# Designing an antibody Fv against ribosomal protein L35

The target, 50S ribosomal protein L35 from Lentisphaerota: MATSTFRNKNMVRPKKSAAAKRQRVKAQKKRLVSLGMTQDSVAKLQSDDLRALLSHPKRLVKALEVQA

The starting Fv: VH: QVQLVQSGAEVKKPGASVKVSCKASGYTFILYFMHWVRQAPGQGLEWMGRILLFDPVPKYAPRLQDRVTMTRDTSTSTVYMELSSLRSEDTAVYYCARESILSPSVFDVWGQGTTVTVSS VL: DVVMTQSPLSLPVTLGQPASISCKSSQSLLNRFGNNLLNWFQQRPGQSPRRLIYKASNRASGVPDRFSGSGSGTDFTLKISRVEAEDVGVYYCMQDLQLPLTFGQGTRLEIK

In silico complex, binder last:
């Protein structure tokens, strides 16, 4: 977990970090859709919005049910 | 009925701060962003920022990010916008406007506006 | 930032005649789902803005059918088929594709 392989400050690891971010964001969006949000609405969310919503998934589901 | 009701007019001196409230009713508060938009006299609309109401995640316009703070209180369904270090150029009507996180339905409801006058 | 440019800025119109307002964006407003994230608002004198059109062409609830929006990518148009006295006000386009959200300068519609 804490095994970052940063060897040189000029040796950027953007491919691995960028790819990991894209994968995490994709999974978070997929999870929100599975909880009842639409793909169109999820597409507009930024990464910290996604984390905020997923930090309380039962509260989100309950709110979505009340809305419906 | 869906409503956004804002606090009353404010008169401030340069260098002071103002905190405007926007109380929401008639819908599920936490499933929205709340945005703030201002309009100087005779001018157009300027977006100031937004806050996710589910859990407070603010995003601010870069021009204002050093001076604006947005917060919310879910128990009263109220959103606050605070603008500090006021200048005469901050004289404007300040609006809250909602955006659903469930659909791309931006600014379907606006508050009535709050006039803030900054004068020496 | 996405720059939104409206024309004309002042639009005098005879009652019962059509009106047309242009809005151009500095970059495409088309998202990956095929939606143009362009909105039109009306602000009557002394009032808050009111949404007329969202996603370029969808009329908001309660908006008369004499209002229509069209366009795609960077070029958008709001049309009023027959202007009525109650249509006096300022019309704004706004993009919601990315932050910061940005408005056009406004088009002031007047009855002449």
């Amino acid at each position: 977990m804490a095994t970052s392989t940063f060897r040189n400050k000029n040796m950027v690891r953007p491919k691995k970090s960028a790819a990991a971010k894209r994968q995490r964001v994709k999974a978070q969006k997929k999870r929100l859709v599975s909880l009842g949000m639409t793909q169109d609405s999820v597409a507009k969310l930024q990464s910290d919005d996604l984390r905020a919503l997923l930090s309380h998934p039962k509260r989100l589901v309950k709110a979505l049910e009340v809305q419906a | 009925q869906v409503q956004l009701v804002q606090s009353g007019a404010e008169v401030k001196k340069p260098g002071a701060s103002v905190k405007v409230s926007c109380k929401a009713s008639g819908y599920t508060f936490i499933l929205y962003f709340m945005h703030w938009v201002r309009q100087a006299p005779g001018q157009g609309l300027e977006w100031m920022g937004r806050i996710l109401l589910f859990d407070p995640v603010p995003k601010y316009a870069p021009r204002l990010q050093d001076r604006v703070t947005m917060t919310r209180d879910t128990s009263t369904s109220t959103v606050y916008m605070e603008l500090s270090s006021l200048r005469s150029e901050d004289t404007a009507v300040y609006y809250c406007a909602r955006e659903s996180i469930l659909s791309p339905s931006v600014f379907d409801v606006w508050g009535q506006g709050t006039t803030v006058t900054v004068s020496s | 930032d996405v720059v939104m440019t409206q024309s004309p800025l002042s639009l005098p119109v005879t009652l019962g005649q059509p009106a047309s307002i242009s809005c151009k964006s500095s970059q495409s407003l088309l998202n990956r789902f095929g939606n143009n994230l362009l909105n039109w608002f009306q602000q009557r004198p002394g009032q808050s803005p009111r949404r007329l059109i969202y996603k370029a062409s969808n009329r908001a609830s309660g908006v008369p059918d004499r209002f229509s929006g069209s366009g795609s990518g960077t070029d958008f148009t709001l049309k009023i088929s027959r202007v009525e006295a109650e249509d006096v006000g300022v019309y704004y386009c706004m993009q919601d594709l990315q932050l910061p959200l940005t408005f056009g300068q406004g088009t002031r519609l007047e009855i002449k």

The site is a mostly helical stretch from target M37 to Q67. It offers charged side chains at D40, K44, D48 and D49, and nonpolar surface at M37, L53, L60, A63, L64 and V66. Binder residues are marked HC (heavy chain) or LC (light chain), and numbering is sequential along each chain.

All structures and binding outcomes here are computed, and none has been checked by experiment. Each variant is built on and compared with the working design, meaning the best one so far.

## Heavy-chain CDRs 1 and 2

The first variant combines HC F54N and HC V57L and is predicted to bind more weakly. The HC F54 ring lies against target A52, L53, H56, R59 and L60, whereas asparagine keeps only the L53 contact and a backbone hydrogen bond to R59. HC L57 reaches target D49 as well as D48. Losing the ring is a plausible cause, though the replacements are not tested separately.

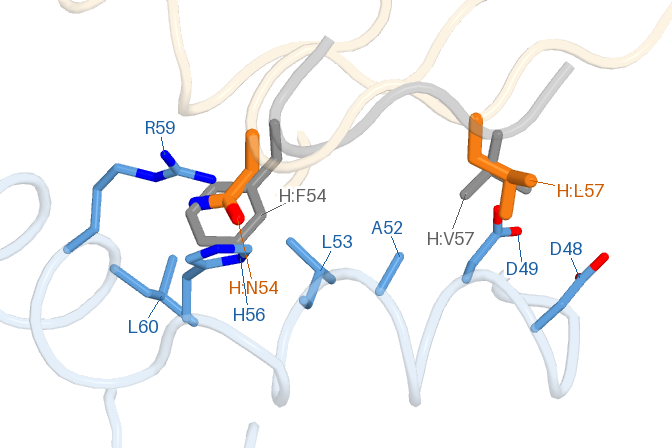
HC F54N and HC V57L near target D48, D49, L53 and R59, with old side chains gray, new ones orange and target residues blue. The close-ups each come from a single predicted structure, whose polar contacts are dashed; only those that persist from model to model count as bonds in the text.

HC L31W is a far poorer predicted binder. The leucine rests on target A63, L64 and Q67, and with tryptophan the complex cannot be modeled reliably. The indole may be too large to fit against this helix.

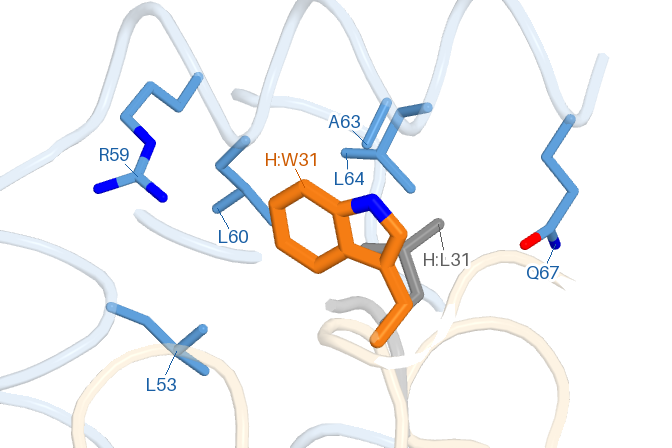
HC L31W with target L60, A63, L64 and Q67.

HC F33L performs about the same in silico and is not kept. Phenylalanine contacts target L45 and D49, while leucine finds no consistent partner. The binder also sits differently, so this does not show that the ring is dispensable in the original arrangement.

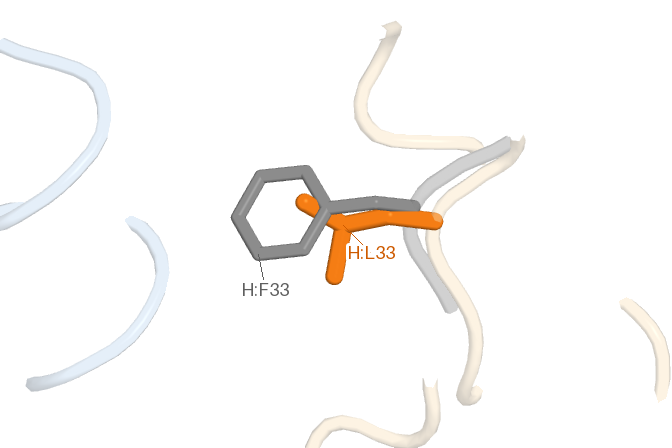
HC F33L, with the old binder superimposed on the new pose.

HC T28V is predicted to bind more tightly and enters the working design. Threonine hydrogen-bonds to target Q67, whereas the similarly sized valine lies against both V66 and Q67. Nonpolar contact appears to suit this end of the helix better than a hydroxyl does.

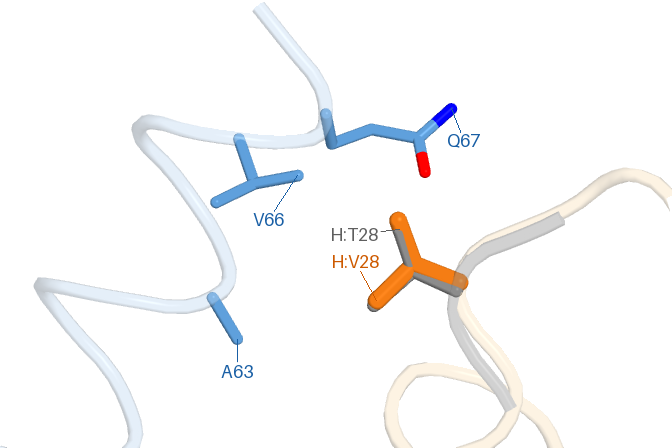
HC T28V beside target A63, V66 and Q67.

## The light-chain edge and the middle of the site

LC F33L with LC L99N leaves predicted binding about level, and neither is adopted here. LC L33 keeps the ring's contacts with target Q39 and D40 but loses A43. LC position 99 only grazes target Q46 with either side chain.

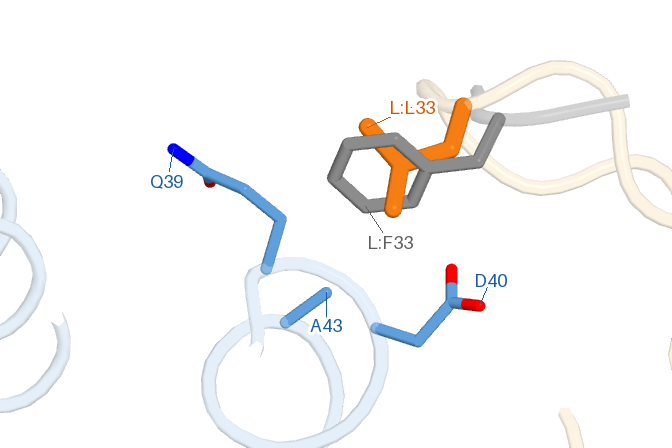
LC F33L beside target Q39, D40 and A43.

HC F54W with HC D55P underperforms badly in silico. Of the surface that phenylalanine covers, tryptophan retains only target R59. Proline settles against target A52 and H56, which aspartate merely brushes. The larger ring may fit poorly, or proline may restrict the loop unfavorably.

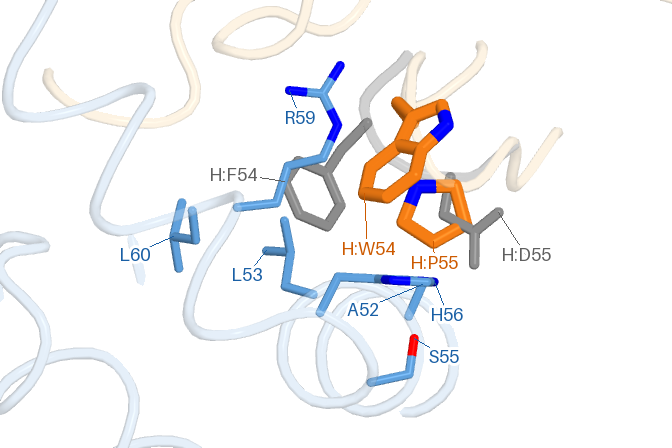
HC F54W and HC D55P among target A52, L53, H56, R59 and L60.

HC R50D with HC I101H is predicted to bind far more weakly. In the working design, HC R50 forms a salt bridge with target D49, and HC I101 sits against target M37 and L53. The variant yields no trustworthy structure, but an acid facing an acid and a polar ring on a nonpolar patch could both be costly.

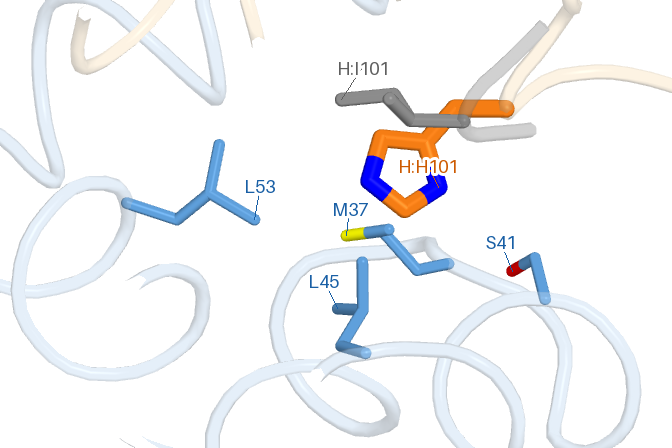
HC I101H, overlaid on the earlier design's pose, with target M37, S41, L45 and L53.

LC F33L with LC L101Y outperforms the working design in silico, and both are carried forward. LC L33 again contacts target Q39 and D40. LC L101 has no stable target contact, whereas the longer tyrosine hydrogen-bonds to target K44. The earlier neutral result with LC F33L hints that tyrosine contributes, but neither replacement is tried alone.

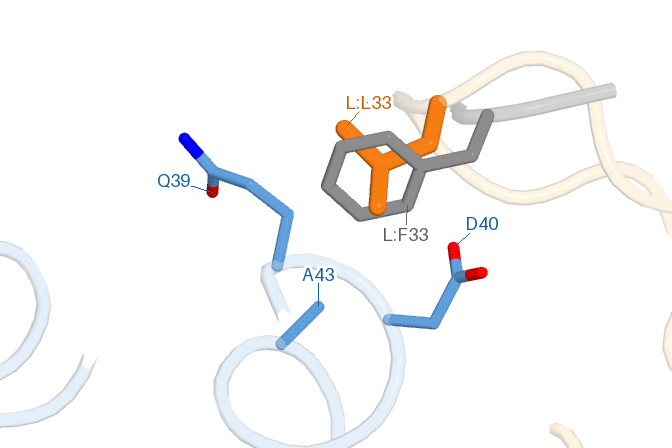
LC F33L with target Q39, D40 and A43.

## The CDR3 loops around target M37 and K44

HC I101V is a poorer predicted binder. Valine keeps the same partners, touching target M37 and L53 and making the backbone hydrogen bond to S41, so the contacts do not explain the drop. Being a carbon smaller, it may fill the space less completely.

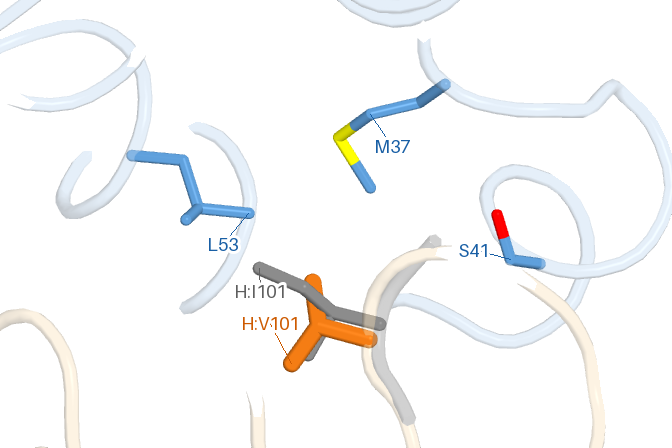
HC I101V with target M37, S41 and L53.

HC R50W with HC I101M underperforms by a wide margin in silico. Methionine preserves isoleucine's contacts, but tryptophan gives up the salt bridge and only skims target K44 and D49. Contacts from HC F33 to target D49 and HC P104 to target D40 also disappear, along with the backbone hydrogen bond from HC L102 to target T38. The lost charge pair is a likely contributor, although methionine may share the blame.

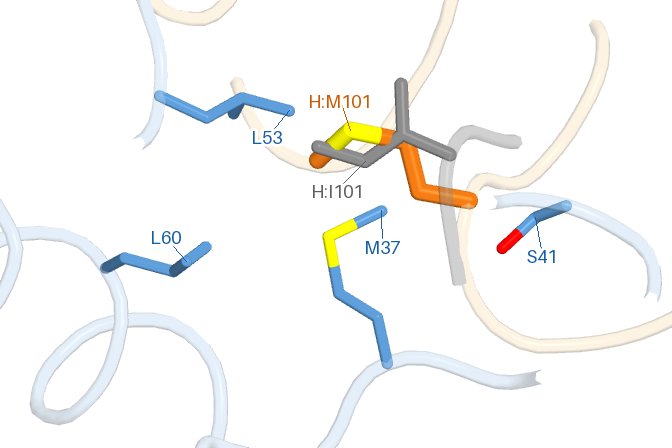
HC I101M among target M37, S41, L53 and L60.

Combining HC E99Y and LC K55H gives a variant predicted to bind more weakly. Tyrosine lies against target K44 but cannot reproduce glutamate's salt bridge. Histidine, shorter than lysine and mostly uncharged, loses the salt bridge to target D40 and hardly reaches it. Contacts shift elsewhere too, but poorer charge pairing is the simplest reading.

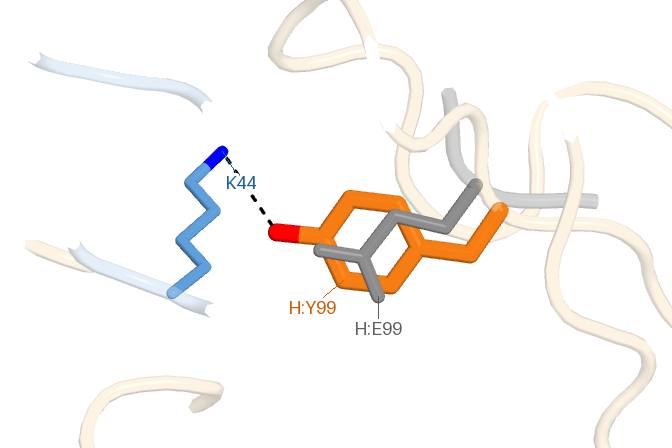
HC E99Y beside target K44.

HC E99Y with LC N35H also underperforms in silico. Histidine retains asparagine's hydrogen bond to target D40, while target K44 loses both its salt bridge to HC E99 and its hydrogen bond to LC Y101. The shared replacement suggests that an acid is preferred at HC 99, without proving it.

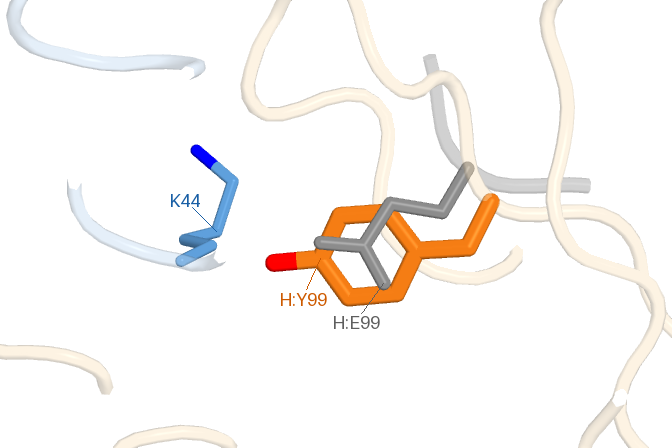
HC E99Y and target K44 in this variant.

LC Y101E makes little difference to predicted binding, so tyrosine stays. The hydrogen bond to target K44 goes, and glutamate forms no lasting contact despite its complementary charge. That bond therefore seems inessential, and it is a doubtful explanation for the earlier gain.

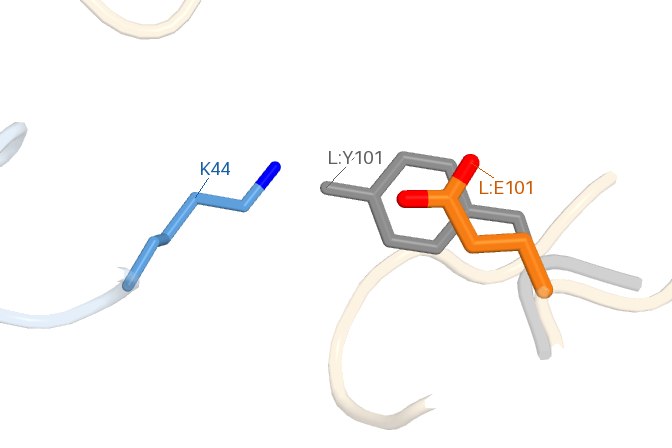
LC Y101E near target K44.

## Contacts across the helices and the target T38 loop

HC L52V with LC L33I is a much poorer predicted binder. HC L52 rests on target D49, while the shorter valine only brushes D49 and A52, and HC F33 loses its D49 contact too. LC I33 still meets target Q39 and D40. Looser packing around target D49 may be responsible, though both replacements add branching next to the backbone and their effects cannot be separated.

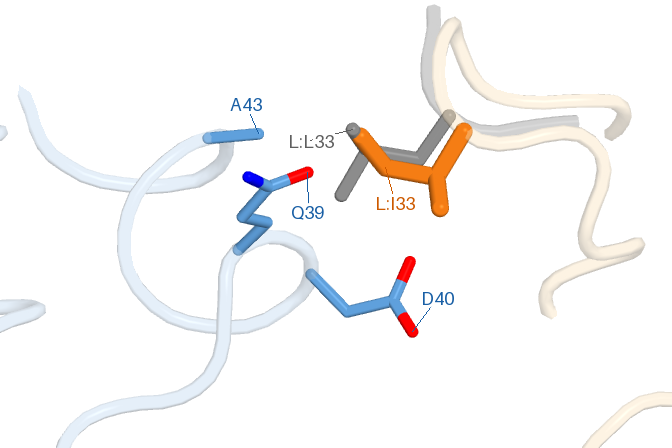
LC L33I beside target Q39, D40 and A43.

HC V28L with HC S103T comes out about even in silico and is set aside. Leucine contacts target A63 and V66 in place of V66 and Q67, while HC I30 loses A63, which looks like an even trade. Serine and threonine at HC 103 both make only glancing contact with target T38 and S41.

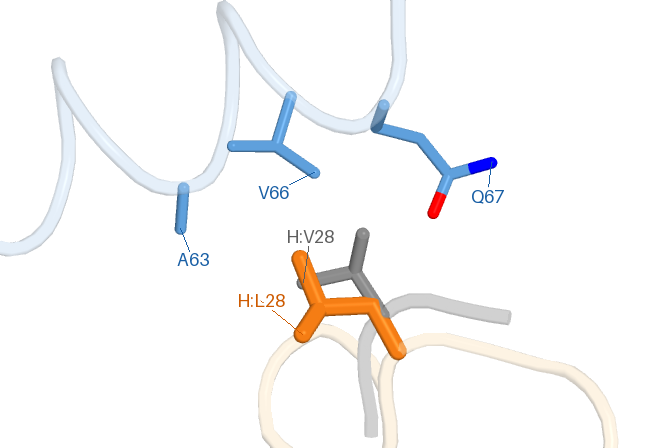
HC V28L with target A63, V66 and Q67.

HC L102Y with LC N31D is predicted to bind more tightly, and both join the working design. Like leucine, tyrosine lies against target L64 and Q67 and has a backbone hydrogen bond to T38. It adds a bond between its main chain and that of target T38, while the one to S41 is lost. LC 31 has no consistent target contact before or after, although aspartate could act at a distance on this positively charged target. Either replacement could account for the gain.

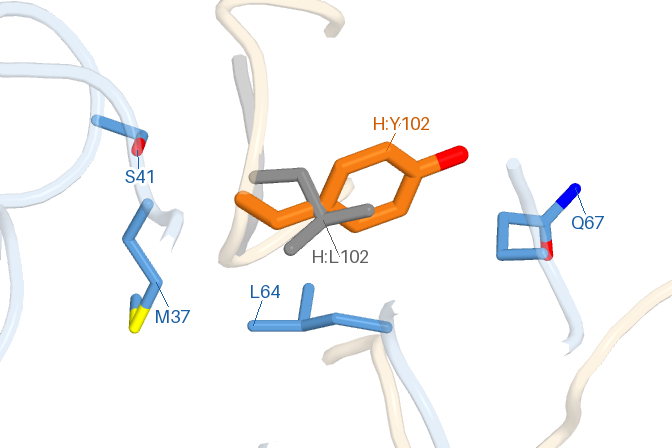
HC L102Y with target M37, S41, L64 and Q67.

## The whole interface

The best design carries HC T28V, HC L102Y, LC N31D, LC F33L and LC L101Y. It is a far better predicted binder than the start, and its interface is modeled with confidence.

Its sequence: VH: QVQLVQSGAEVKKPGASVKVSCKASGYVFILYFMHWVRQAPGQGLEWMGRILLFDPVPKYAPRLQDRVTMTRDTSTSTVYMELSSLRSEDTAVYYCARESIYSPSVFDVWGQGTTVTVSS VL: DVVMTQSPLSLPVTLGQPASISCKSSQSLLDRLGNNLLNWFQQRPGQSPRRLIYKASNRASGVPDRFSGSGSGTDFTLKISRVEAEDVGVYYCMQDLQLPYTFGQGTRLEIK

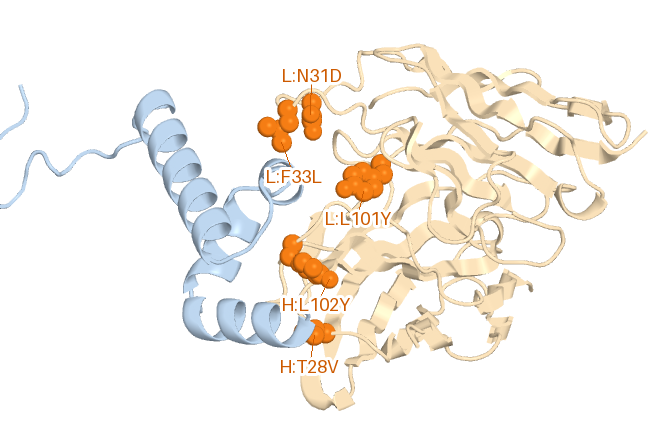
The final complex, with the target pale blue, the binder pale orange and side chains that differ from the start as orange spheres.

The predictions favor closely fitted nonpolar side chains: phenylalanine at HC 54 against target A52 to L60, isoleucine at HC 101 on target M37 and L53, and leucine at HC 31 with valine or leucine at HC 28 along target A63 to Q67. Tyrosine at HC 102 is favored in combination with aspartate at LC 31.

They also favor keeping opposite charges paired: HC R50 with target D49, HC E99 with target K44, and LC K55 with target D40, though this evidence comes from double replacements. The salt bridges from HC K59 to target D48 and LC D96 to target K44 are present but never varied. LC 99, LC 101 and HC 103 appear more tolerant.

In these models, the changes to avoid are tryptophan at snug positions, shorter side chains at HC 101 and probably HC 52 and HC 54, and trading a salt bridge for an aromatic contact.